# Reshaping a nanobody against a MazG-like protein

The target is a MazG-like family protein from Clostridiaceae. Its binding site lies on helices and mixes exposed hydrophobic side chains with charged ones, mostly acidic. The binder is a nanobody, a single antibody domain with three binding loops, CDR1 to CDR3.

Target sequence: MFSSDELNILDNIKLIENYKAFLLSSVADLFTSMAKGNKSSTDEIIDELSEIIILSYMLGRRLGISFSEIDDKIVKKLKLGLLKEETDTQYQDCAKLISYIKEGREV

Starting nanobody: QVQLVESGGGLVQPGGSLRLSCAASRSLEAFAELGWYRQAPGKERESVASHLLLGKTYYADSVKGRFTISRDNAKNTVYLQMNSLKPEDTAVYYCTTRKPLRTTLSWGQGTQVTVSS

This is the structural model for those sequences.
């Protein structure tokens, strides 16, 4: 016999487990699509990448982490990438992504 | 892509029972929805039963109380237990899945169920 609060807690735990399984499956699907390497895979790769991003935010939210906390950490990590200068390509990708986030997120 | 293979259809008398099975080519936990549709001759496909997130289930009114959807994650198999079958249940039954955050269904080849005396 469960109270309303106990049912909500159980639903949250089950949803976290669902998101974990969905995220793992989306990564596997992405790698499978990449291994195929044909033109129809571009749209599928975009679907899978977007699902991975969305599920990461949704899982975070179930864990009590706000979307903005994730975004703030993303930007901080990208700025560290600029300082580490591991390769020229990685530096350029970090710089482009930071610029995209700032333009696309409205300032 | 997921491949779905249904089995367990056949000819049965009114009042009888059948259990349909659907073998999936990948883990059922990859899907937000597992379901069964049916198509009777000359009619459009209709949803019969679905297994949704958080253990929720859907049943069409015409089958509620007679049909039960279930799953075995270890075998990657979805089941439809059909009891108290009626001639109106005669149709091709299709197993379906839907990935999270998508609207399109994946479909099996279907299995024929015929209920007649």
């Amino acid at each position: 016999m469960f109270s309303s609060d106990e049912l909500n807690i159980l639903d949250n735990i089950k949803l976290i487990e669902n998101y974990k399984a969905f995220l793992l499956s989306s990564v596997a699907d992405l790698f499978t699509s990449m291994a195929k390497g044909n033109k129809s895979s571009t749209d599928e790769i975009i679907d899978e990448l977007s699902e991975i991003i969305i599920l990461s935010y949704m899982l975070g939210r179930r864990l009590g982490i706000s979307f903005s906390e994730i975004d703030d950490k993303i930007v901080k990590k990208l700025k560290l990438g600029l300082l580490k200068e591991e390769t020229d390509t990685q530096y350029q990708d970090c710089a482009k992504l930071i610029s995209y986030i700032k333009e696309g997120r409205e300032v | 892509q997921v491949q779905l293979v249904e089995s367990g259809g056949g000819l049965v008398q009114p009042g009888g029972s059948l259990r349909l099975s659907c073998a999936a080519s990948r883990s059922l936990e990859a899907f937000a929805e597992l379901g069964w549709y049916r198509q009777a001759p000359g009619k459009e496909r209709e949803s019969v039963a679905s297994h949704l997130l958080l253990g929720k289930t859907y049943y069409a009114d015409s089958v509620k109380g007679r049909f039960t959807i279930s799953r075995d994650n270890a075998k990657n198999t979805v089941y439809l237990q059909m009891n108290s079958l009626k001639p109106e249940d005669t149709a091709v039954y299709y197993c379906t899945t839907r990935k999270p955050l998508r609207t399109t269904l994946s479909w099996g080849q279907g299995t024929q169920v015929t209920v007649s005396s």

Every structure and binding effect described here is computed, not measured. Residues are numbered sequentially along each chain, without an antibody numbering scheme.

At the start, binder L53 and P100 rest against target F22. Binder L54 meets target D11 and L15, while binder L101 lies against target E51 and I54. The nanobody's basic residues supply salt bridges: R26 to target D29, K99 to target D29 and E44, and R102 to target E44 and E51. Each mutant is made from the running best, initially this design.

## A30->T/L53->Y

Is A30->T/L53->Y a stronger or weaker binder than the running best? Much weaker, the prediction says.

Binder A30 in CDR1 grazes target F22 and S25, and binder L53 in CDR2 leans on the same F22 ring. Both replacements add bulk and a hydroxyl group, which may crowd that ring. The mutant cannot be placed reliably on the target, so there are no new contacts to check this against.

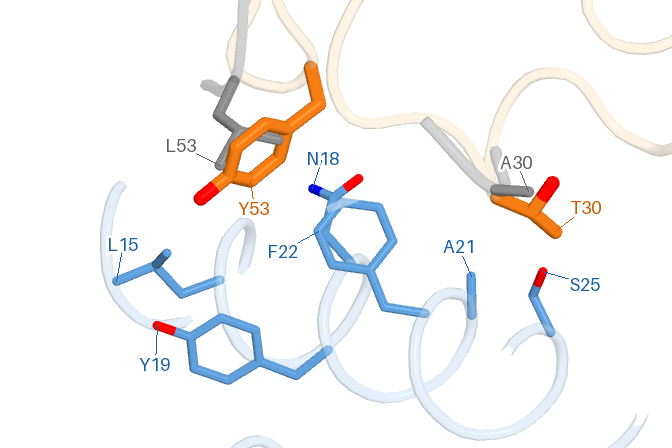
A30->T/L53->Y near target N18, F22 and S25, with old side chains in gray, new ones in orange and target residues in blue. Only one of the repeated predictions is pictured each time, with dashes for its possible hydrogen bonds; the discussion ignores those that don't recur across predictions.

## K99->Y/P100->I

Where does K99->Y/P100->I belong: stronger binder, weaker binder or no change? It is predicted to be far weaker.

In CDR3, tyrosine removes the charge that binder K99 offers target D29 and E44. Isoleucine remains hydrophobic, but lacks the backbone constraint of the proline beside target F22. Either loss could explain why no convincing bound arrangement emerges.

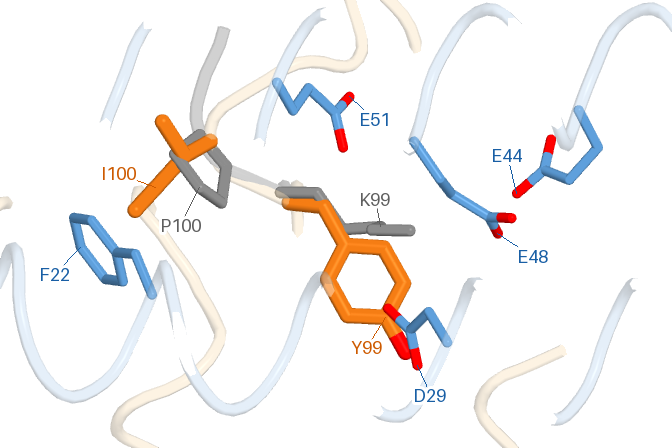
K99->Y/P100->I laid onto the earlier design's pose, near target F22, D29 and E44.

## R26->T/L54->F

Does R26->T/L54->F improve binding, or is it a liability? It is a large predicted liability.

Threonine is short and neutral, so it cannot reproduce the salt bridge from CDR1 to target D29. In CDR2, phenylalanine puts a broad ring where leucine fits against target D11 and L15. The mutant's position is uncertain, and the effects of lost charge and added bulk cannot be separated.

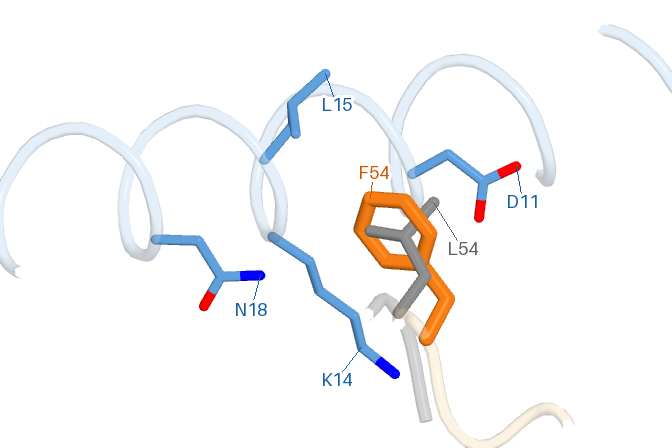
L54->F beside target D11, K14, L15 and N18.

## E29->Y/P100->V

Does E29->Y/P100->V bind more strongly or more weakly than the running best? Neither: it is modelled as about on par.

Binder position 29 in CDR1 only brushes target A21 and F22 with either side chain. Valine at binder position 100 keeps target F22 and also reaches target L55. Meanwhile, binder K99 loses its bridge to target E44, and binder L101 leaves target E51. The gain and losses may cancel, and neither change is kept.

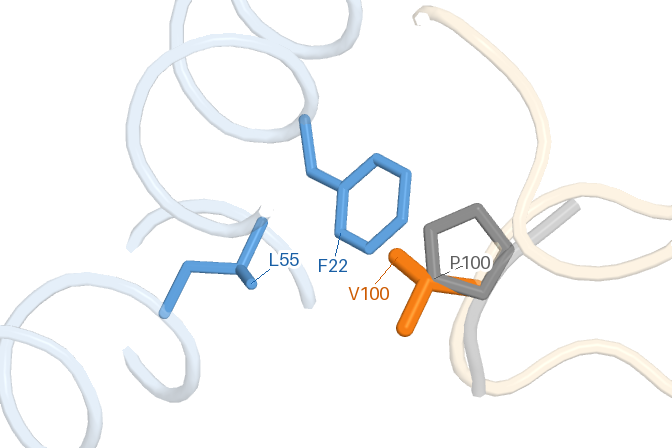
P100->V with target F22 and L55.

## P100->E/R102->E

Stronger, weaker or no change: which describes P100->E/R102->E? Weaker, by a wide computed margin.

One glutamate puts a charge where CDR3 covers the hydrophobic target F22. The other reverses the charge of binder R102, which pairs with target E44 and E51 and lies along target D47. Repulsion from this acidic patch is a plausible reason that the mutant finds no dependable fit.

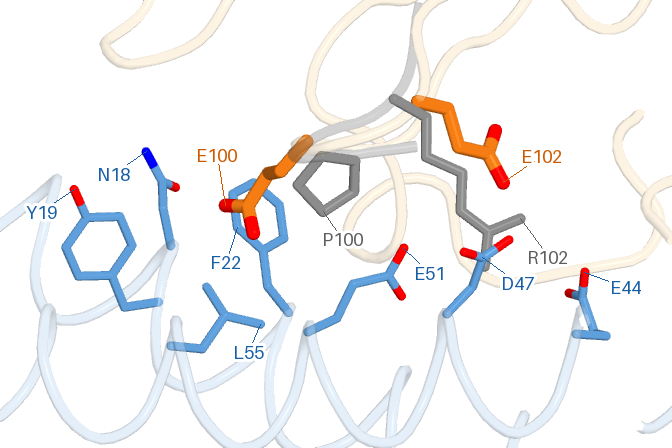
P100->E/R102->E overlaid on the earlier design's pose, with target F22, E44, D47 and E51.

## K99->R/R102->Y

Is K99->R/R102->Y a help or a hindrance? A serious hindrance to predicted binding.

Arginine preserves the charge that binder K99 directs at target D29 and E44, though in a larger, flatter group. Tyrosine at 102 gives up the salt bridges to target E44 and E51. That looks costly, but with no trustworthy structure, the new arginine cannot be cleared either.

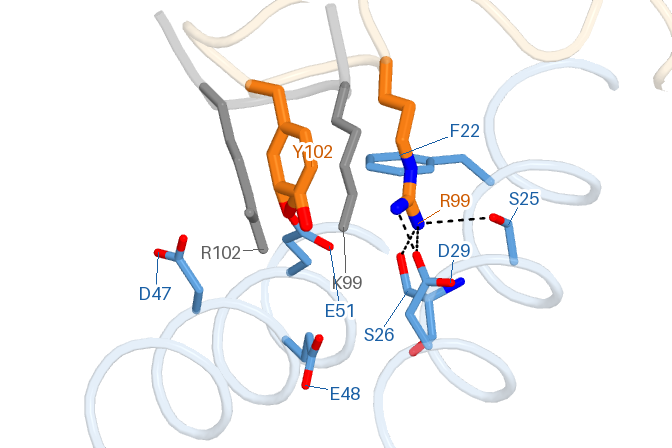
K99->R/R102->Y near target D29, D47, E48 and E51.

## L52->G/P100->M

Is L52->G/P100->M stronger or weaker than the running best? It is predicted to be stronger, and becomes the new running best.

Where binder P100 touches only target F22, the long, flexible methionine reaches target Y19, F22 and M58. Binder position 52 in CDR2 has no lasting target contact before or after, although glycine could alter how the loop sits.

Elsewhere, binder A32 settles against target F22, and binder K99 trades target E44 for E51. Binder L101 slips off target E51, and binder R102 off target D47. Wider hydrophobic coverage may explain the gain, but neither change is tested alone.

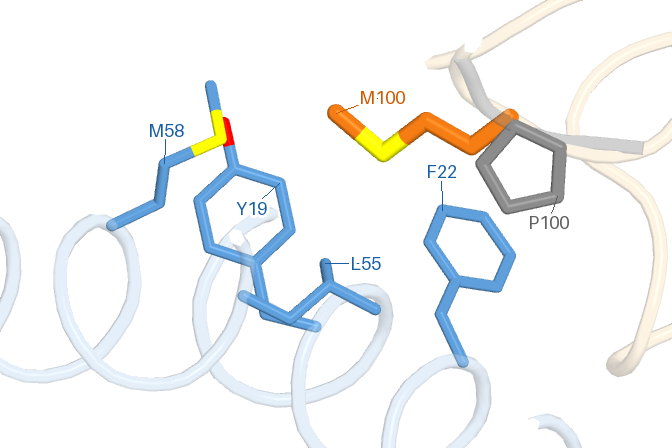
P100->M among target Y19, F22, L55 and M58.

## E29->D/L53->D

Which bin takes E29->D/L53->D: stronger, weaker or unchanged? The prediction is much weaker.

Binder E29 just skims target A21 and F22, and aspartate keeps its charge. Binder L53, now against target N18 and F22, undergoes the harsher swap. Burying a carboxylate beside an aromatic ring means stripping away its water for little return, which may be why the nanobody has no clear placement.

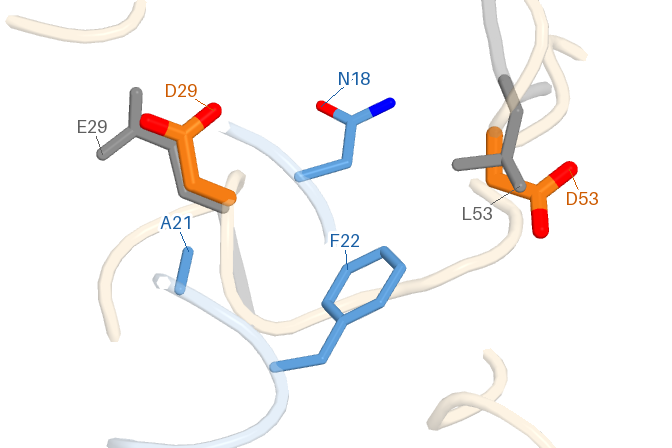
E29->D/L53->D superimposed on the earlier design's pose, near target N18, A21 and F22.

## L54->V/G55->D

Does L54->V/G55->D improve binding or impair it? It improves modelled binding, and both changes are carried forward.

Valine keeps leucine's contacts with target D11, K14 and L15, and its backbone gains a hydrogen bond to target N18. Perhaps the shorter side chain lets CDR2 sit closer. Next door, binder G55 has no steady partner, whereas aspartate forms a salt bridge with target K14, a positive spot on a largely acidic site.

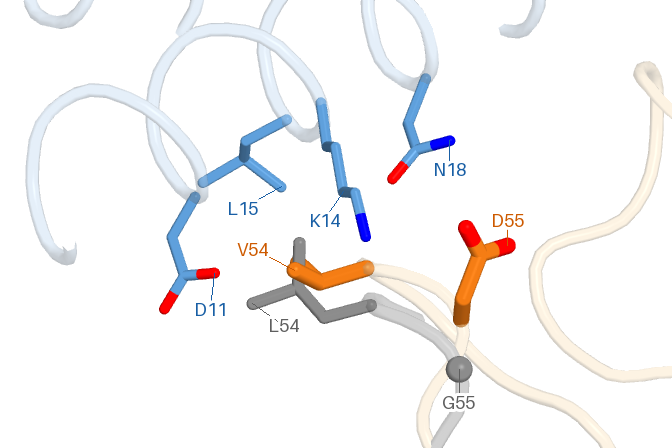
L54->V/G55->D with target D11, K14, L15 and N18.

## V54->L/R102->K

Is V54->L/R102->K a tighter or looser binder than the running best? It is expected to be looser.

The restored leucine still meets target D11, K14 and L15, but the backbone hydrogen bond to target N18 disappears, supporting the idea that valine makes room for it. In CDR3, lysine pairs with target D47 in place of arginine's partner, target E51. Either difference could contribute.

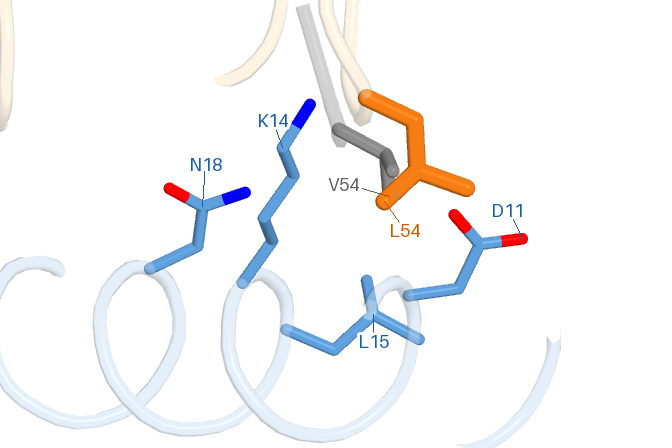
V54->L against target D11, K14, L15 and N18.

## R26->G/K99->R

Does R26->G/K99->R count as stronger, weaker or no change? It is computed to be far weaker.

Binder R26 and K99 both form salt bridges with target D29. Glycine removes the first side chain and may loosen CDR1, while arginine reshapes the second. Disturbing both partners of that aspartate could be too much, though the resulting complex is too uncertain to show it.

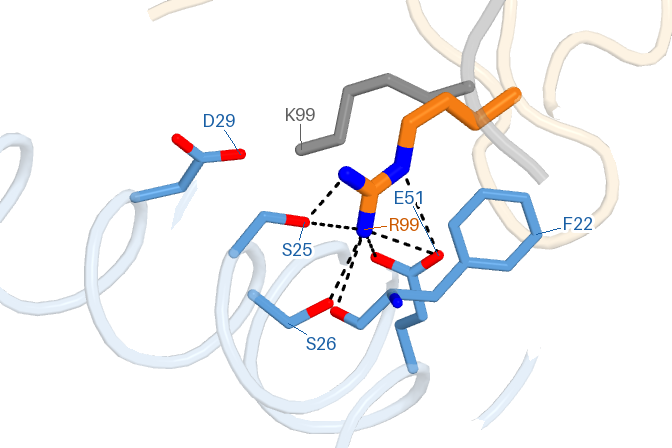
K99->R near target F22, S26, D29 and E51.

## V54->I/D55->L

Is V54->I/D55->L an asset or a liability? A major liability, according to the prediction.

Leucine cannot replace the salt bridge from binder D55 to target K14. Isoleucine enlarges binder V54, possibly obstructing its backbone hydrogen bond to target N18. Both explanations rest on the old contacts, since the mutant has no well-defined binding mode.

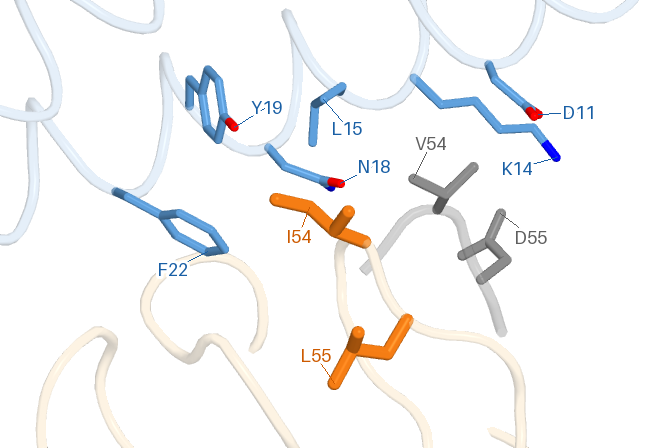
V54->I/D55->L laid over the earlier design's pose, with target D11, K14, L15 and N18.

## M100->L/L101->P

Will M100->L/L101->P bind better or worse than the running best? It is predicted to bind much worse.

Binder M100 now spans target Y19, F22, L55 and M58, and binder L101 touches target I54. Leucine has less reach than methionine, while proline restricts the backbone and removes its amide hydrogen. A distorted CDR3 could account for the lack of a credible fit.

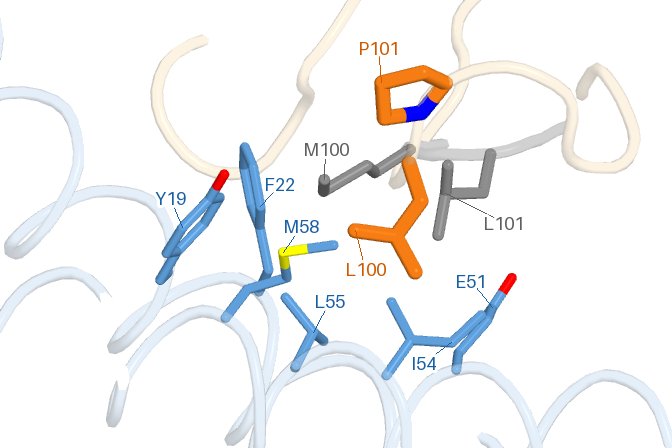
M100->L/L101->P near target Y19, F22, I54, L55 and M58.

## A30->H/L53->N

How does A30->H/L53->N sort: stronger, weaker or the same? Far weaker, as modelled.

Histidine adds a ring where binder A30 lightly touches target F22 and S25. Asparagine makes binder position 53 polar where leucine covers target N18 and F22. The new contacts are unresolved, but the result again suggests that bulk or polarity is unwelcome here.

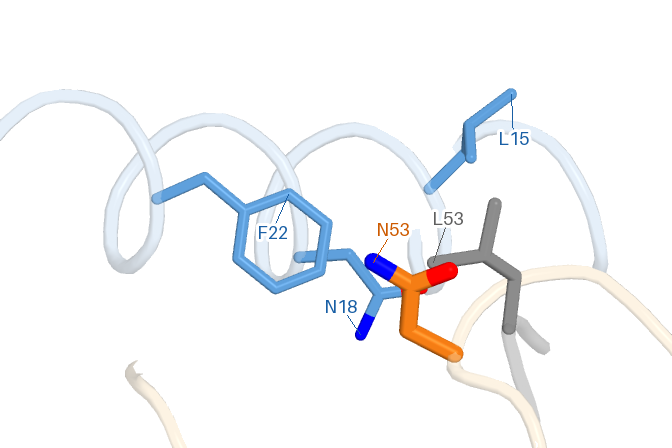
L53->N placed on the earlier design's pose, beside target L15, N18 and F22.

## M100->P/L101->F

Does M100->P/L101->F help binding or hurt it? It helps predicted binding, and this mutant becomes the running best.

Returning binder position 100 to proline gives up target Y19, L55 and M58, keeping only F22. At 101, however, phenylalanine extends leucine's contact with target I54 to include E51 and L55. One reading is that the aromatic ring takes over some hydrophobic coverage while proline steadies the loop. The credit belongs to the pair.

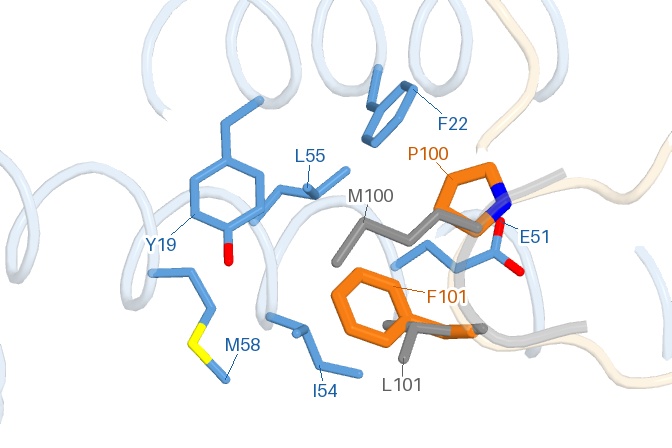
M100->P/L101->F with target F22, E51, I54 and L55.

## A32->M/F101->V

Is A32->M/F101->V stronger or weaker than the running best? Its computed binding is much weaker.

Methionine in CDR1 touches target F22, as alanine does. Valine in CDR3 keeps target E51 and I54 but falls short of L55. Binder R26 gains a hydrogen bond to target S25, while binder V54 loses its backbone bond to target N18. Valine may leave a gap, or methionine may nudge the loops out of position.

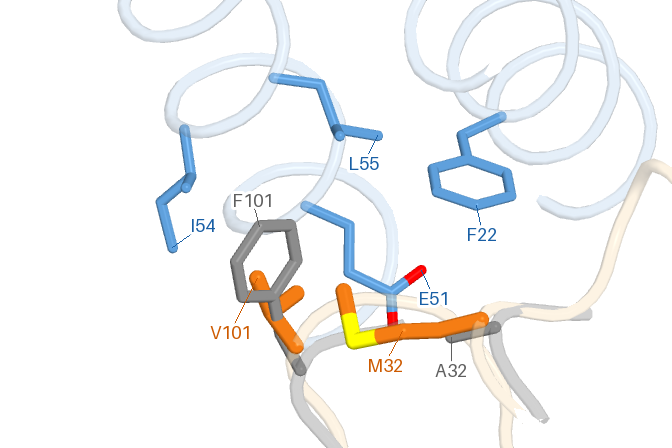
A32->M/F101->V beside target F22, E51, I54 and L55.

## A32->P/K99->R

Stronger binder, weaker binder or no change: where does A32->P/K99->R land? It is expected to be far weaker.

Proline loses alanine's contact with target F22, and the nanobody shifts. Arginine at 99 keeps the bridge to target D29, adds another to target E51, hydrogen-bonds to target S26 and lies against target F22. Binder E29 now pairs with target K14, and binder A30 meets target N18 and F22.

In exchange, binder R26 loses target D29, and binder L53 leaves target N18 and F22. The new contacts apparently do not make up for those they displace.

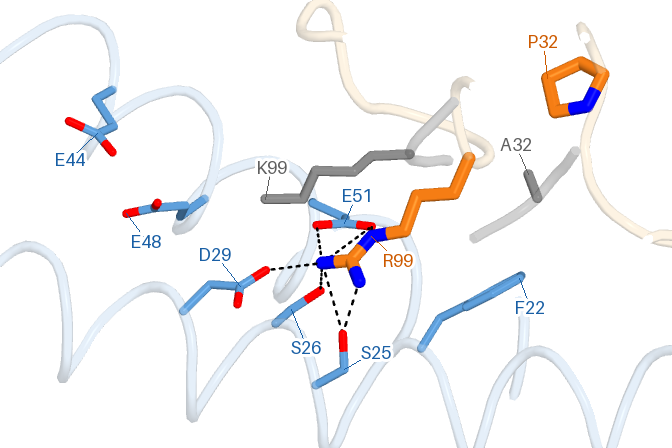
A32->P/K99->R near target F22, S26, D29 and E51.

## E29->D/L53->I

Does E29->D/L53->I improve binding, or is it a liability? Neither: it is predicted to be roughly neutral, so the running best stays.

Aspartate at binder position 29 grazes target A21 and F22 just as glutamate does. Isoleucine at 53 drops target N18 but holds F22. Since E29->D also appears in the much poorer E29->D/L53->D, the charge at 53 is the likelier culprit there, although the backgrounds differ.

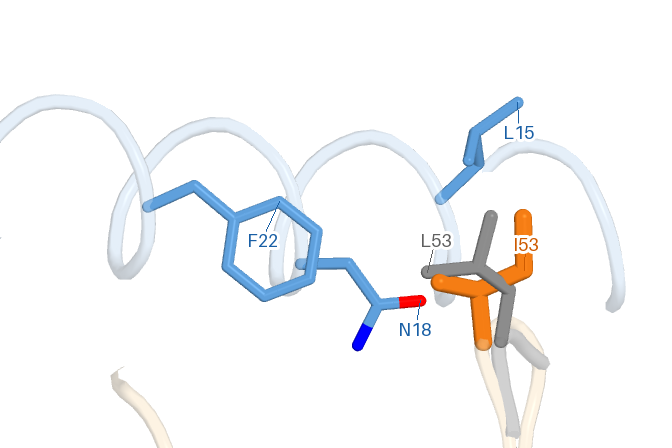
L53->I with target L15, N18 and F22.

## What this target wants from a binder

The best design overall is the one produced by M100->P/L101->F. Relative to the start it carries L52->G/L54->V/G55->D/L101->F, with position 100 back at proline. It is predicted to bind far better than the starting nanobody, with a confidently modelled interface.

Final nanobody: QVQLVESGGGLVQPGGSLRLSCAASRSLEAFAELGWYRQAPGKERESVASHGLVDKTYYADSVKGRFTISRDNAKNTVYLQMNSLKPEDTAVYYCTTRKPFRTTLSWGQGTQVTVSS

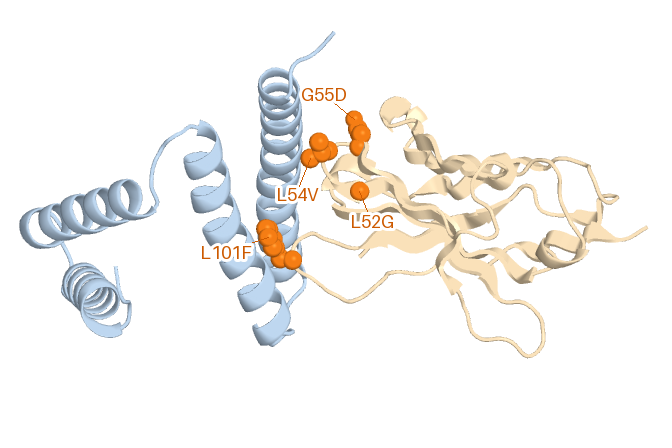
The whole final complex, with the target in pale blue, the binder in pale orange and side chains that differ from the start as orange spheres.

The predictions favor hydrophobic cover for target F22, supplied by binder A32, L53 and P100. Isoleucine appears acceptable at 53, and valine or methionine can serve at 100, depending on the accompanying change. At binder position 101, they favor an aromatic side chain large enough to reach target I54 and L55.

They also favor locally matched charges: binder R26 and K99 for target D29, binder R102 for target E44 and E51, and binder D55 for target K14. A compact valine at binder position 54 goes with the backbone hydrogen bond to target N18. The contacts do not explain what binder G52 contributes, if anything.

On the binder, the predictions argue against polar residues at 53, larger side chains at 30 and 32, acids at 100 and 102, and replacing the salt-bridging residues. Even the conservative K99->R appears only in mutants predicted to be much weaker. Because every mutant pairs two changes, these preferences for individual positions remain inferences.